Substitutions in a minibinder against a Streptomyces carbohydrate-binding module

The site posed the problem of covering a β-sheet face that offers small side chains at some points, and greasy or charged ones at others. A binder had to bury the nonpolar surface while accommodating the charges and exposed backbone around it. The target was a glycosyl hydrolase family 98 putative carbohydrate-binding module domain-containing protein from Streptomyces, and the binder an 87-residue helical miniprotein.

Target sequence: MLVEAGLERVSDGLHTEPELTRGRSYKLAVACAGKGKITLSIALKDPIRRTMECDGVPLRQRLTASAAKVRIDTEGMPGSTGMVAWRLDKADK

Starting binder: GIKELKDFLEVLKEFLGYDEDVEEVLEKLKDFLEDLEKGALSEEEAKAIEANIVKNLFKAFQKNGFPTVSEEKVEELVSIIVKLFKQ

In silico complex, binder last:
């Protein structure tokens, strides 16, 4: 079930803080199309930081909410351009 | 760049959702990219078809829970897809 989704310029980045249920599992999919790389940061108790290419191949990350609000951010590495799409869903299990 | 057009279109379908309107606009985008590759479109025809795809894709984004998406961002996305497909 969809929680949140968006489409942003790589240069602006994804910056959101969805309201989640502590202890519940979620699935995040992020895709970047353009040039270069982005970094993905998820501010959990055990933080997640991933780097991905802007080649259209999605990054899929499962997460369990450690708090009622969780920051999710992307930042383009120097010289990166394009569009970032993302989708956060409740996980089935 | 985007290596596999078919794979990338499936990613867009996953993000937008599996409904009839999404399927239709993505099929139009696929056909458009193929026609561009063949050189089958005049500059005027290509511009008009791209504009229509942008409008329909924007509607698909809005319908499927992308409330902050603007038509301008969708236009940029389509432009990027066209550029990367030609590589």

All structures were predicted, and every judgement of binding was computed from their interfaces rather than measured. At the start, binder helix 1 lay across the sheet through F8, V11 and F15, while helix 4 met target L7 and M83 and formed salt bridges with target E8 and R9. Each trial was built on, and compared with, the best design so far, termed the incumbent. Substitutions always refer to the binder.

1. I80→W replaced a helix 4 residue that rested against target A33, G82 and M83. The variant's predicted affinity decreased sharply. No reliable bound arrangement emerged, suggesting that the indole was too large for a spot where the helix lay close to the sheet.

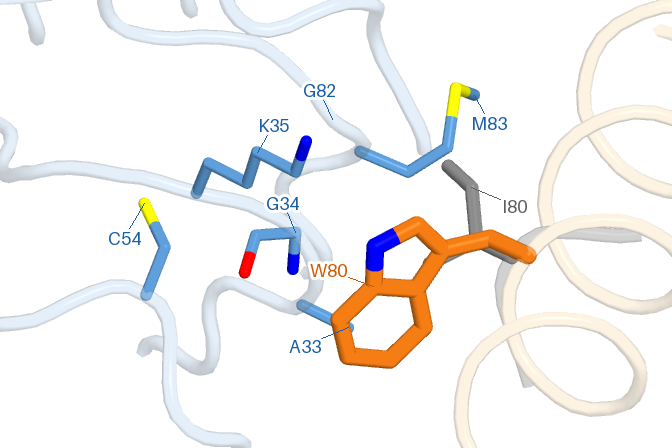
I80→W laid onto the earlier design's pose near target A33, G82 and M83, with the old side chain gray, the new one orange and target residues blue. Only one of the repeated predictions is pictured each time, with dashes for its possible hydrogen bonds; the discussion ignores those that don't recur across predictions.

2. T68→I altered a loop residue that grazed target E8, and L84→K a helix 4 residue that grazed target A33 and G34. The variant showed greatly reduced binding in the prediction. I68 made no lasting contact, although K84 lay against target G34 and hydrogen-bonded to its backbone, and binder K73 gained a bond to the target L7 backbone. These gains did not explain the decline, and neither substitution could be singled out.

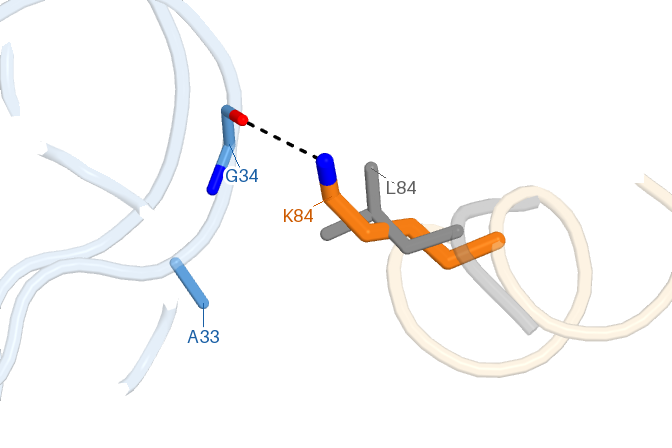
L84→K beside target A33 and G34.

3. P67→L changed a loop residue in marginal contact with target A5. The computed call was that binding rose substantially, and the variant became the incumbent. L67 itself had no persistent contact, but binder V69 gained target G6 and binder F15 gained target P58, while binder F61 loosened from target L7. Removing proline's backbone constraint may have let the loop settle more favorably.

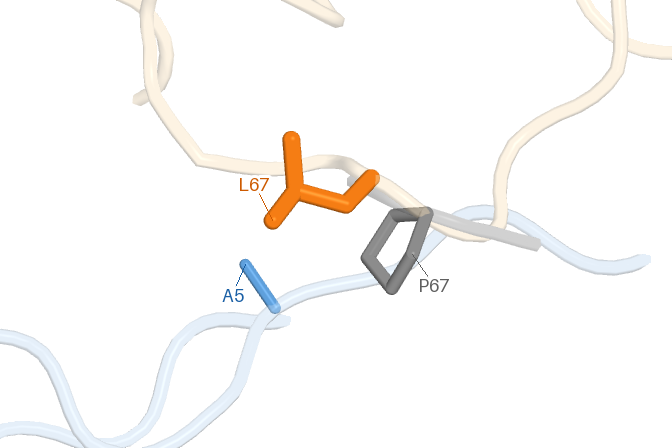
P67→L beside target A5.

4. F15→M replaced the helix 1 ring that covered target A29, V30, A31, P58, A85 and W86, at a position whose backbone hydrogen-bonded to target R87. The substitution was predicted to impair binding severely. Methionine kept the bond and packed against target R87, but gave up target V30, A31 and P58. In this background, the slimmer chain apparently left too much of the patch uncovered.

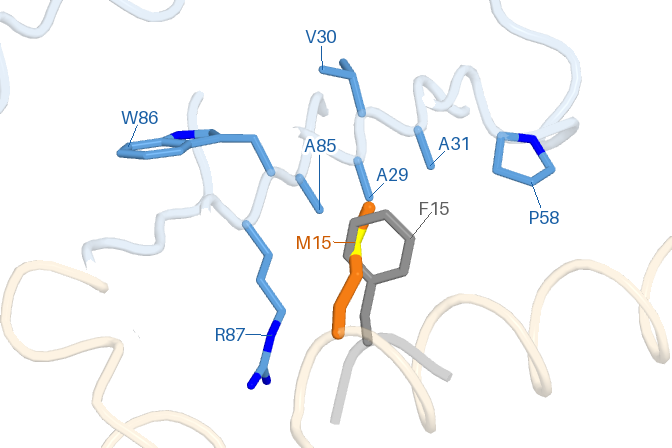
F15→M among target A29, V30, A31, P58, A85, W86 and R87.

5. D7→N removed a charge from a helix 1 position with no stable target contact. The variant's modelled affinity decreased. N7 only brushed target G56 and V57, which offered no clear explanation.

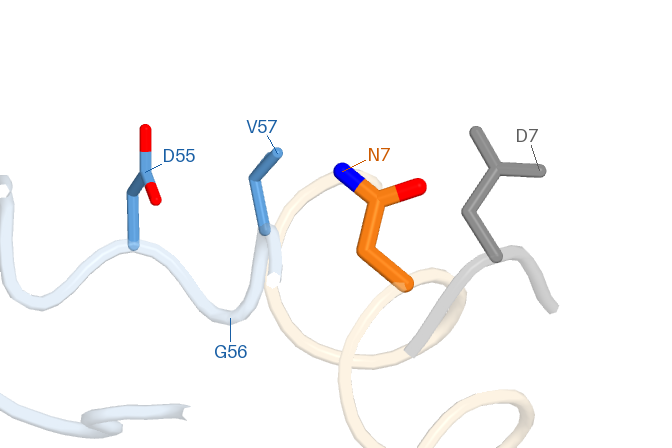
D7→N near target D55, G56 and V57.

6. I2→Y altered an N-terminal residue that skimmed target D55 and G56, and L84→A shortened a side chain resting on target G34. The variant showed essentially unchanged predicted binding and was not retained. Y2 lay against target A33, D55 and G56 and hydrogen-bonded to the target G34 backbone, while A84 lost contact. A gain may have offset a loss, or neither may have mattered much.

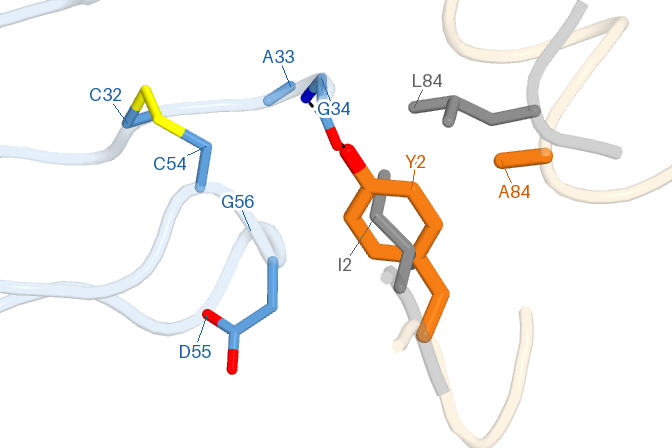
I2→Y and L84→A around target A33, G34, D55 and G56.

7. F61→V shrank a helix 3 residue that only just reached target L7. The computed verdict was a steep fall in binding. V61 had no lasting contact and binder V69 left target G6, although binder E14 gained a backbone hydrogen bond with target R87. The ring may have mattered chiefly as a support for the neighboring binder loop.

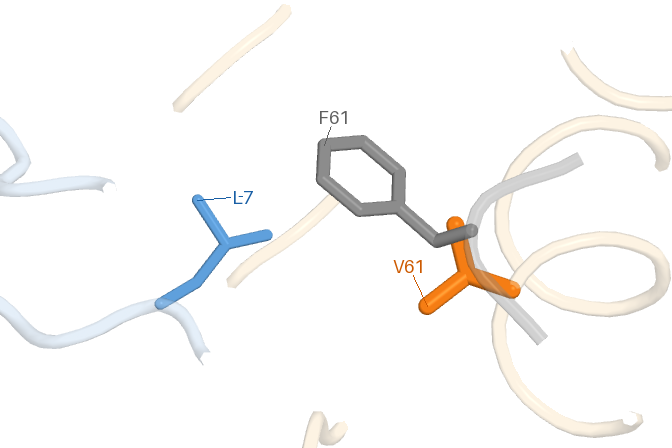
F61→V beside target L7.

8. F15→E placed a carboxylate at the position covering the patch around target A31 and A85, while F66→W enlarged a loop residue lying on target A5 and G6. Together they were predicted to impair binding drastically. The complex could not be modelled with confidence. Burying a charge on nonpolar surface would be costly, but the tryptophan may also have been responsible.

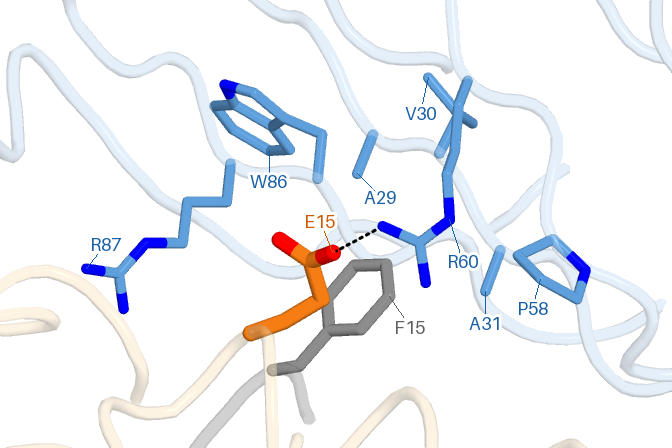
F15→E near target A29, V30, A31, W86 and R87.

9. G1→S changed the first residue, which grazed target D55, and V11→A trimmed a helix 1 residue set against target P58. The variant's predicted affinity decreased. S1 made no regular contact, whereas A11 still met target P58. Thinner cover of the proline or lost flexibility at the terminus could have accounted for this.

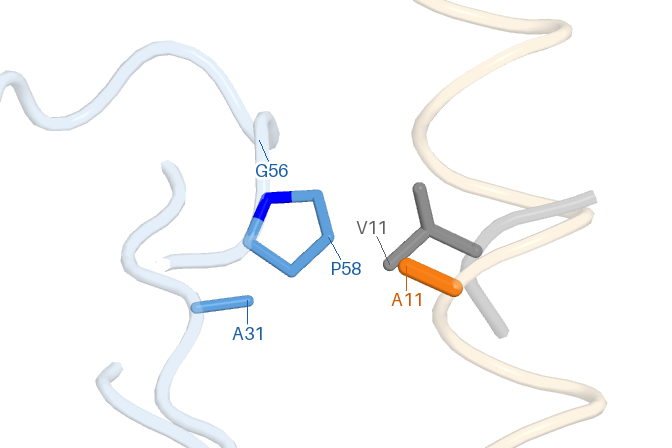
V11→A near target A31, G56 and P58.

10. V22→T altered a helix 2 residue without lasting target contact, and L84→D replaced the leucine on target G34. The variant showed improved binding in the model and became the incumbent. Neither new side chain engaged the target, and binder F15 lost target P58. However, binder G1 and K3 formed backbone-to-backbone hydrogen bonds with target G34 and D55, respectively, and K3 packed against target V57. Removing the leucine may have helped the N-terminus approach, although alanine there had brought no net gain in trial 6 and V22→T could have contributed.

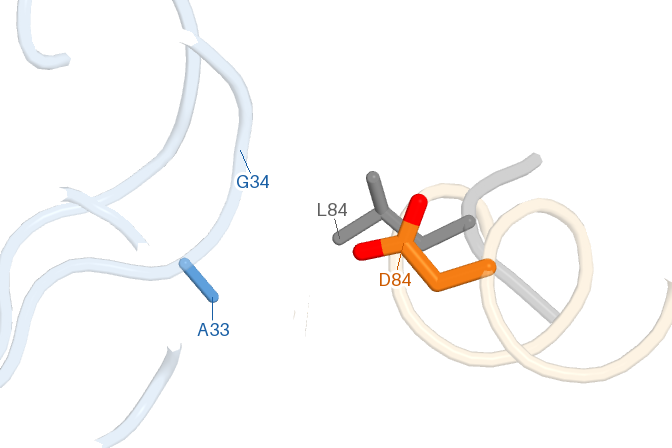
L84→D beside target A33 and G34.

11. E4→N changed an N-terminal loop residue with no stable contact, and F15→M again replaced the ring, now on target A29, V30, A31, A85 and W86. The computed call was that binding stayed flat, so the incumbent stood. N4 remained unengaged. M15 lost target W86 but kept the backbone bond and, unlike in trial 4, target V30 and A31, which may explain why it was tolerated.

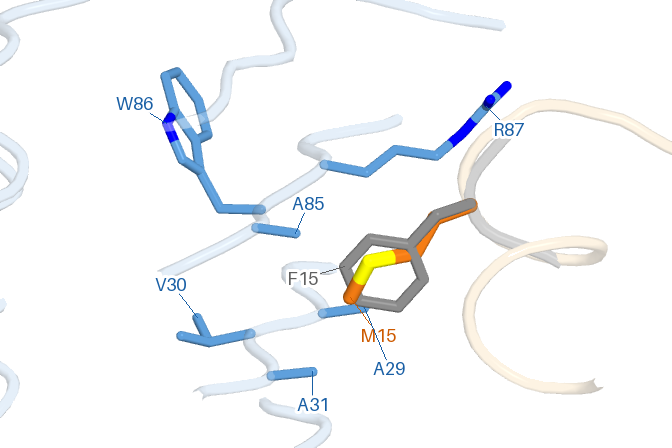
F15→M among target A29, V30, A31, A85, W86 and R87.

12. E4→N was tested alone, at a position where the glutamate had no persistent target partner. It was predicted to make little difference to binding. The asparagine found no partner either, so this charge appeared dispensable.

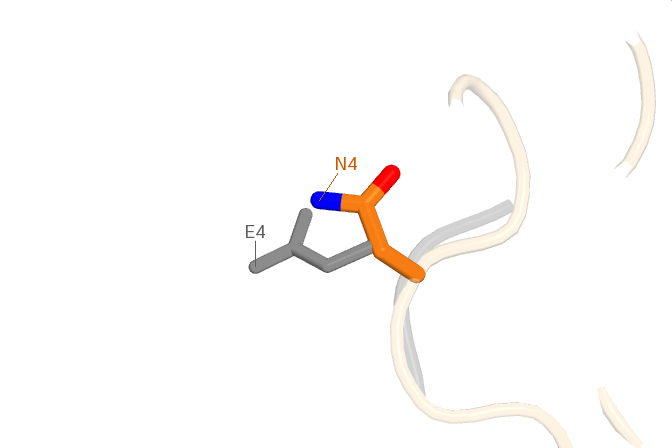
E4→N, with no target residue close enough to be drawn.

13. E4→N was paired with Q87→N at the binder's C-terminus, neither original residue having a regular target contact. The variant's predicted affinity was maintained, and it was not adopted. Both asparagines stayed clear of the target, consistent with positions outside the interface.

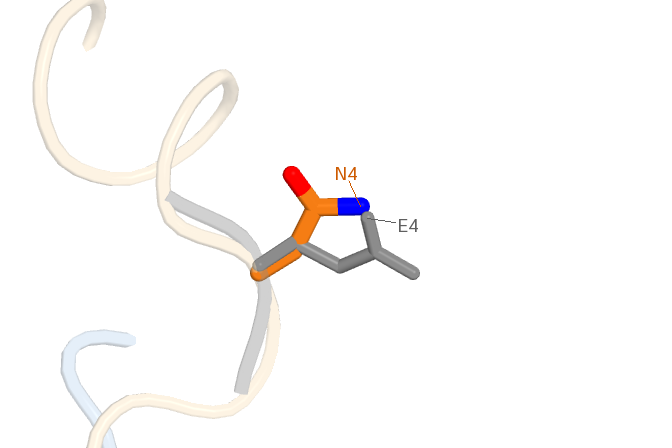
E4→N, shown without target residues because none lies near enough.

14. V69→A shortened a loop residue packed against target L7. The variant showed improved predicted binding and became the incumbent. A69 still met target L7, and binder T68 now hydrogen-bonded to that residue's backbone and to target E8. Binder F15 gained packing against target R87, while binder L77 lost target L7. The smaller side chain probably let the loop draw close enough to the strand for these hydrogen bonds.

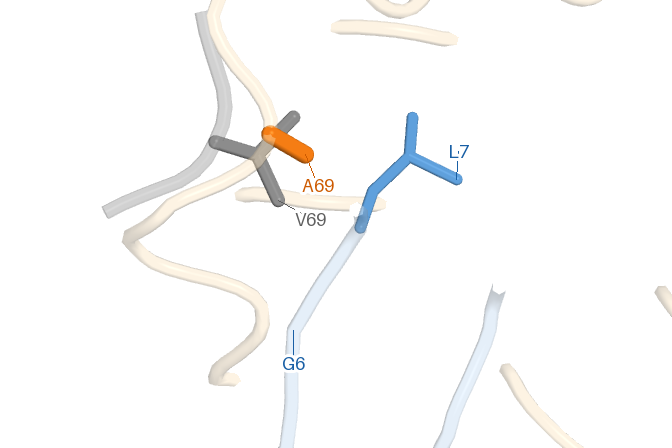
V69→A beside target G6 and L7.

15. E4→N, at the unengaged loop position, was combined with F15→M, where the ring covered target A29, V30, A31, A85, W86 and R87. The computed verdict was level binding, and the incumbent remained. M15 kept the backbone bond and every partner except target W86, and N4 gained none. Binder K83 no longer lay near the like-charged target K35, without evident benefit.

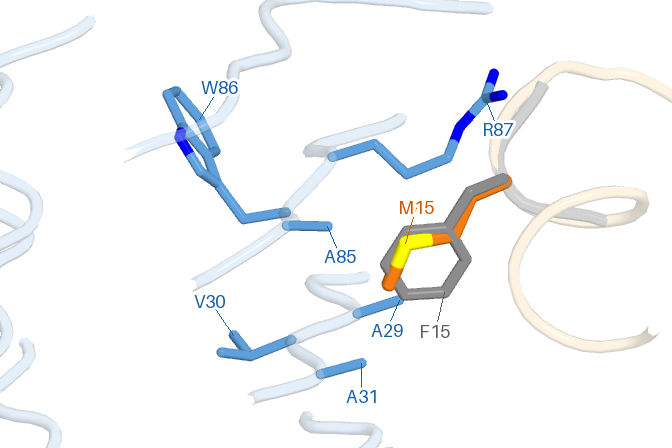
F15→M with target A29, V30, A31, A85, W86 and R87.

16. E4→N was joined by D21→E in helix 2, both at positions lacking sustained target contact. The pair was predicted to leave binding much as it was, and was not kept. Neither new residue engaged the target, and lengthening the helix 2 acid preserved its charge, so little effect was to be expected.

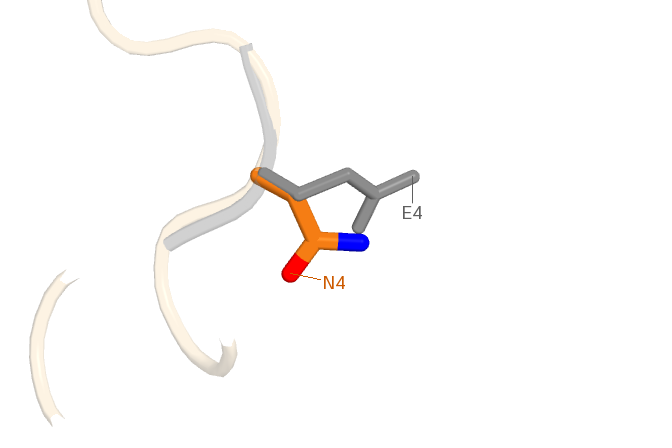
E4→N, with no target residue within drawing range.

17. D7→N, at a position still without lasting contact, accompanied F15→M on the patch around target A31 and A85. The variant's modelled affinity was maintained, leaving the incumbent in place. N7 stayed off the target, M15 lost only target W86, and binder K83 again parted from target K35. Both substitutions had been unfavorable on an earlier incumbent, so their cost apparently depended on the surrounding interface.

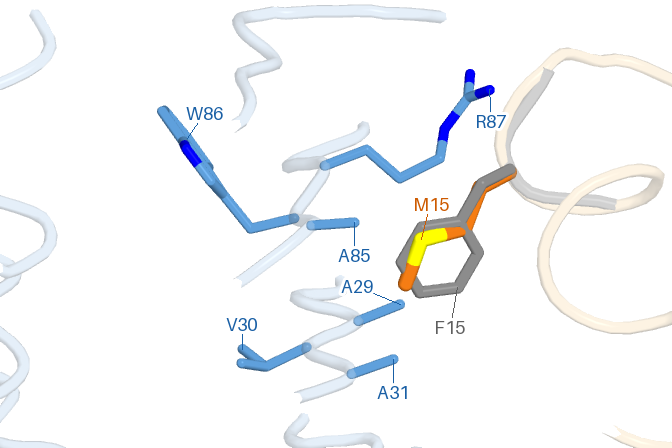
F15→M beside target A29, V30, A31, A85, W86 and R87.

18. F15→M was tested alone, replacing the ring on target A29, V30, A31, A85, W86 and R87. The variant showed about the same predicted binding and was not carried forward. Methionine reproduced all these contacts and the backbone bond. The added hydrogen bonds elsewhere may have held the binder where a flexible nonpolar chain could serve.

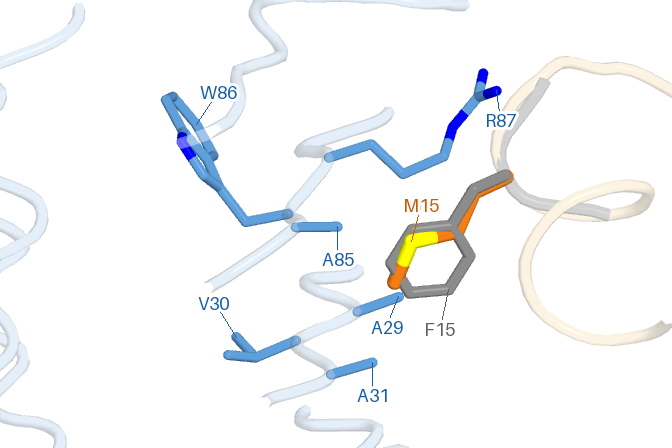
F15→M facing target A29, V30, A31, A85, W86 and R87.

19. T68→S altered the loop residue hydrogen-bonded to target E8 and the target L7 backbone, and E72→D shortened a helix 4 acid that just reached target R9. The computed call was that binding held level, and the incumbent stayed. S68 kept both bonds, suggesting that the hydroxyl mattered more than the methyl group. D72 formed a salt bridge with target R9 and binder K83 parted from target K35, with no net gain.

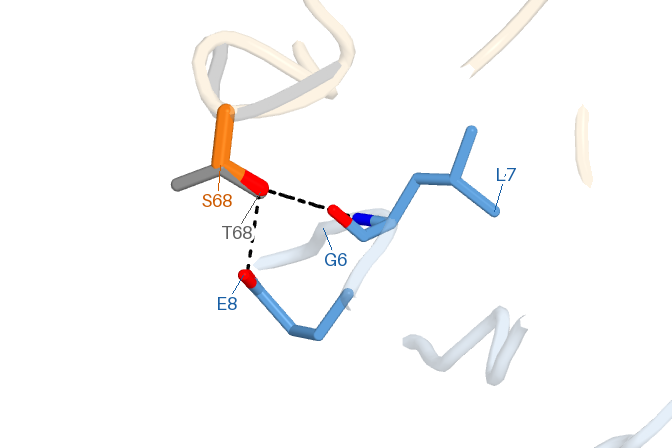
T68→S beside target G6, L7 and E8.

The best design was the incumbent from trial 14, carrying V22→T, P67→L, V69→A and L84→D. It had a confidently modelled interface and was predicted to bind far better than the starting design.

Final binder: GIKELKDFLEVLKEFLGYDEDTEEVLEKLKDFLEDLEKGALSEEEAKAIEANIVKNLFKAFQKNGFLTASEEKVEELVSIIVKDFKQ

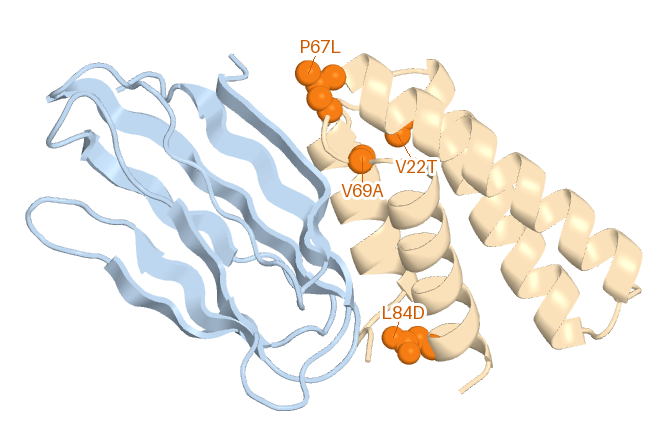
The final complex, with the target pale blue, the binder pale orange and side chains that differ from the start as orange spheres.

The predictions favored nonpolar cover of the sheet. Binder position 15 needed a large hydrophobic side chain over target A29, V30, A31 and A85, with phenylalanine dependable and methionine adequate only in later backgrounds. Binder I80 suited target A33, G82 and M83, supported by binder F8 on target A33 and G56, V11 on target P58, and L77 on target M83. Along target A5 to E8, the models favored a binder loop with leucine rather than proline at 67, a hydroxyl at 68 and a small residue at 69, alongside F66 and F61. Polar contacts completed the rim: binder E14, K73 and E76 paired with target R60, E8 and R9, and the binder's N-terminal backbone bonded to target G34 and D55.

The predictions argued against tryptophan at binder position 80 and valine at 61. Glutamate at 15, tryptophan at 66, isoleucine at 68, lysine at 84, serine at 1 and alanine at 11 were also suspect, although each was tested only in a pair. Favorable substitutions added no target contacts of their own, and seemed instead to let neighboring residues and backbone fit the target more closely.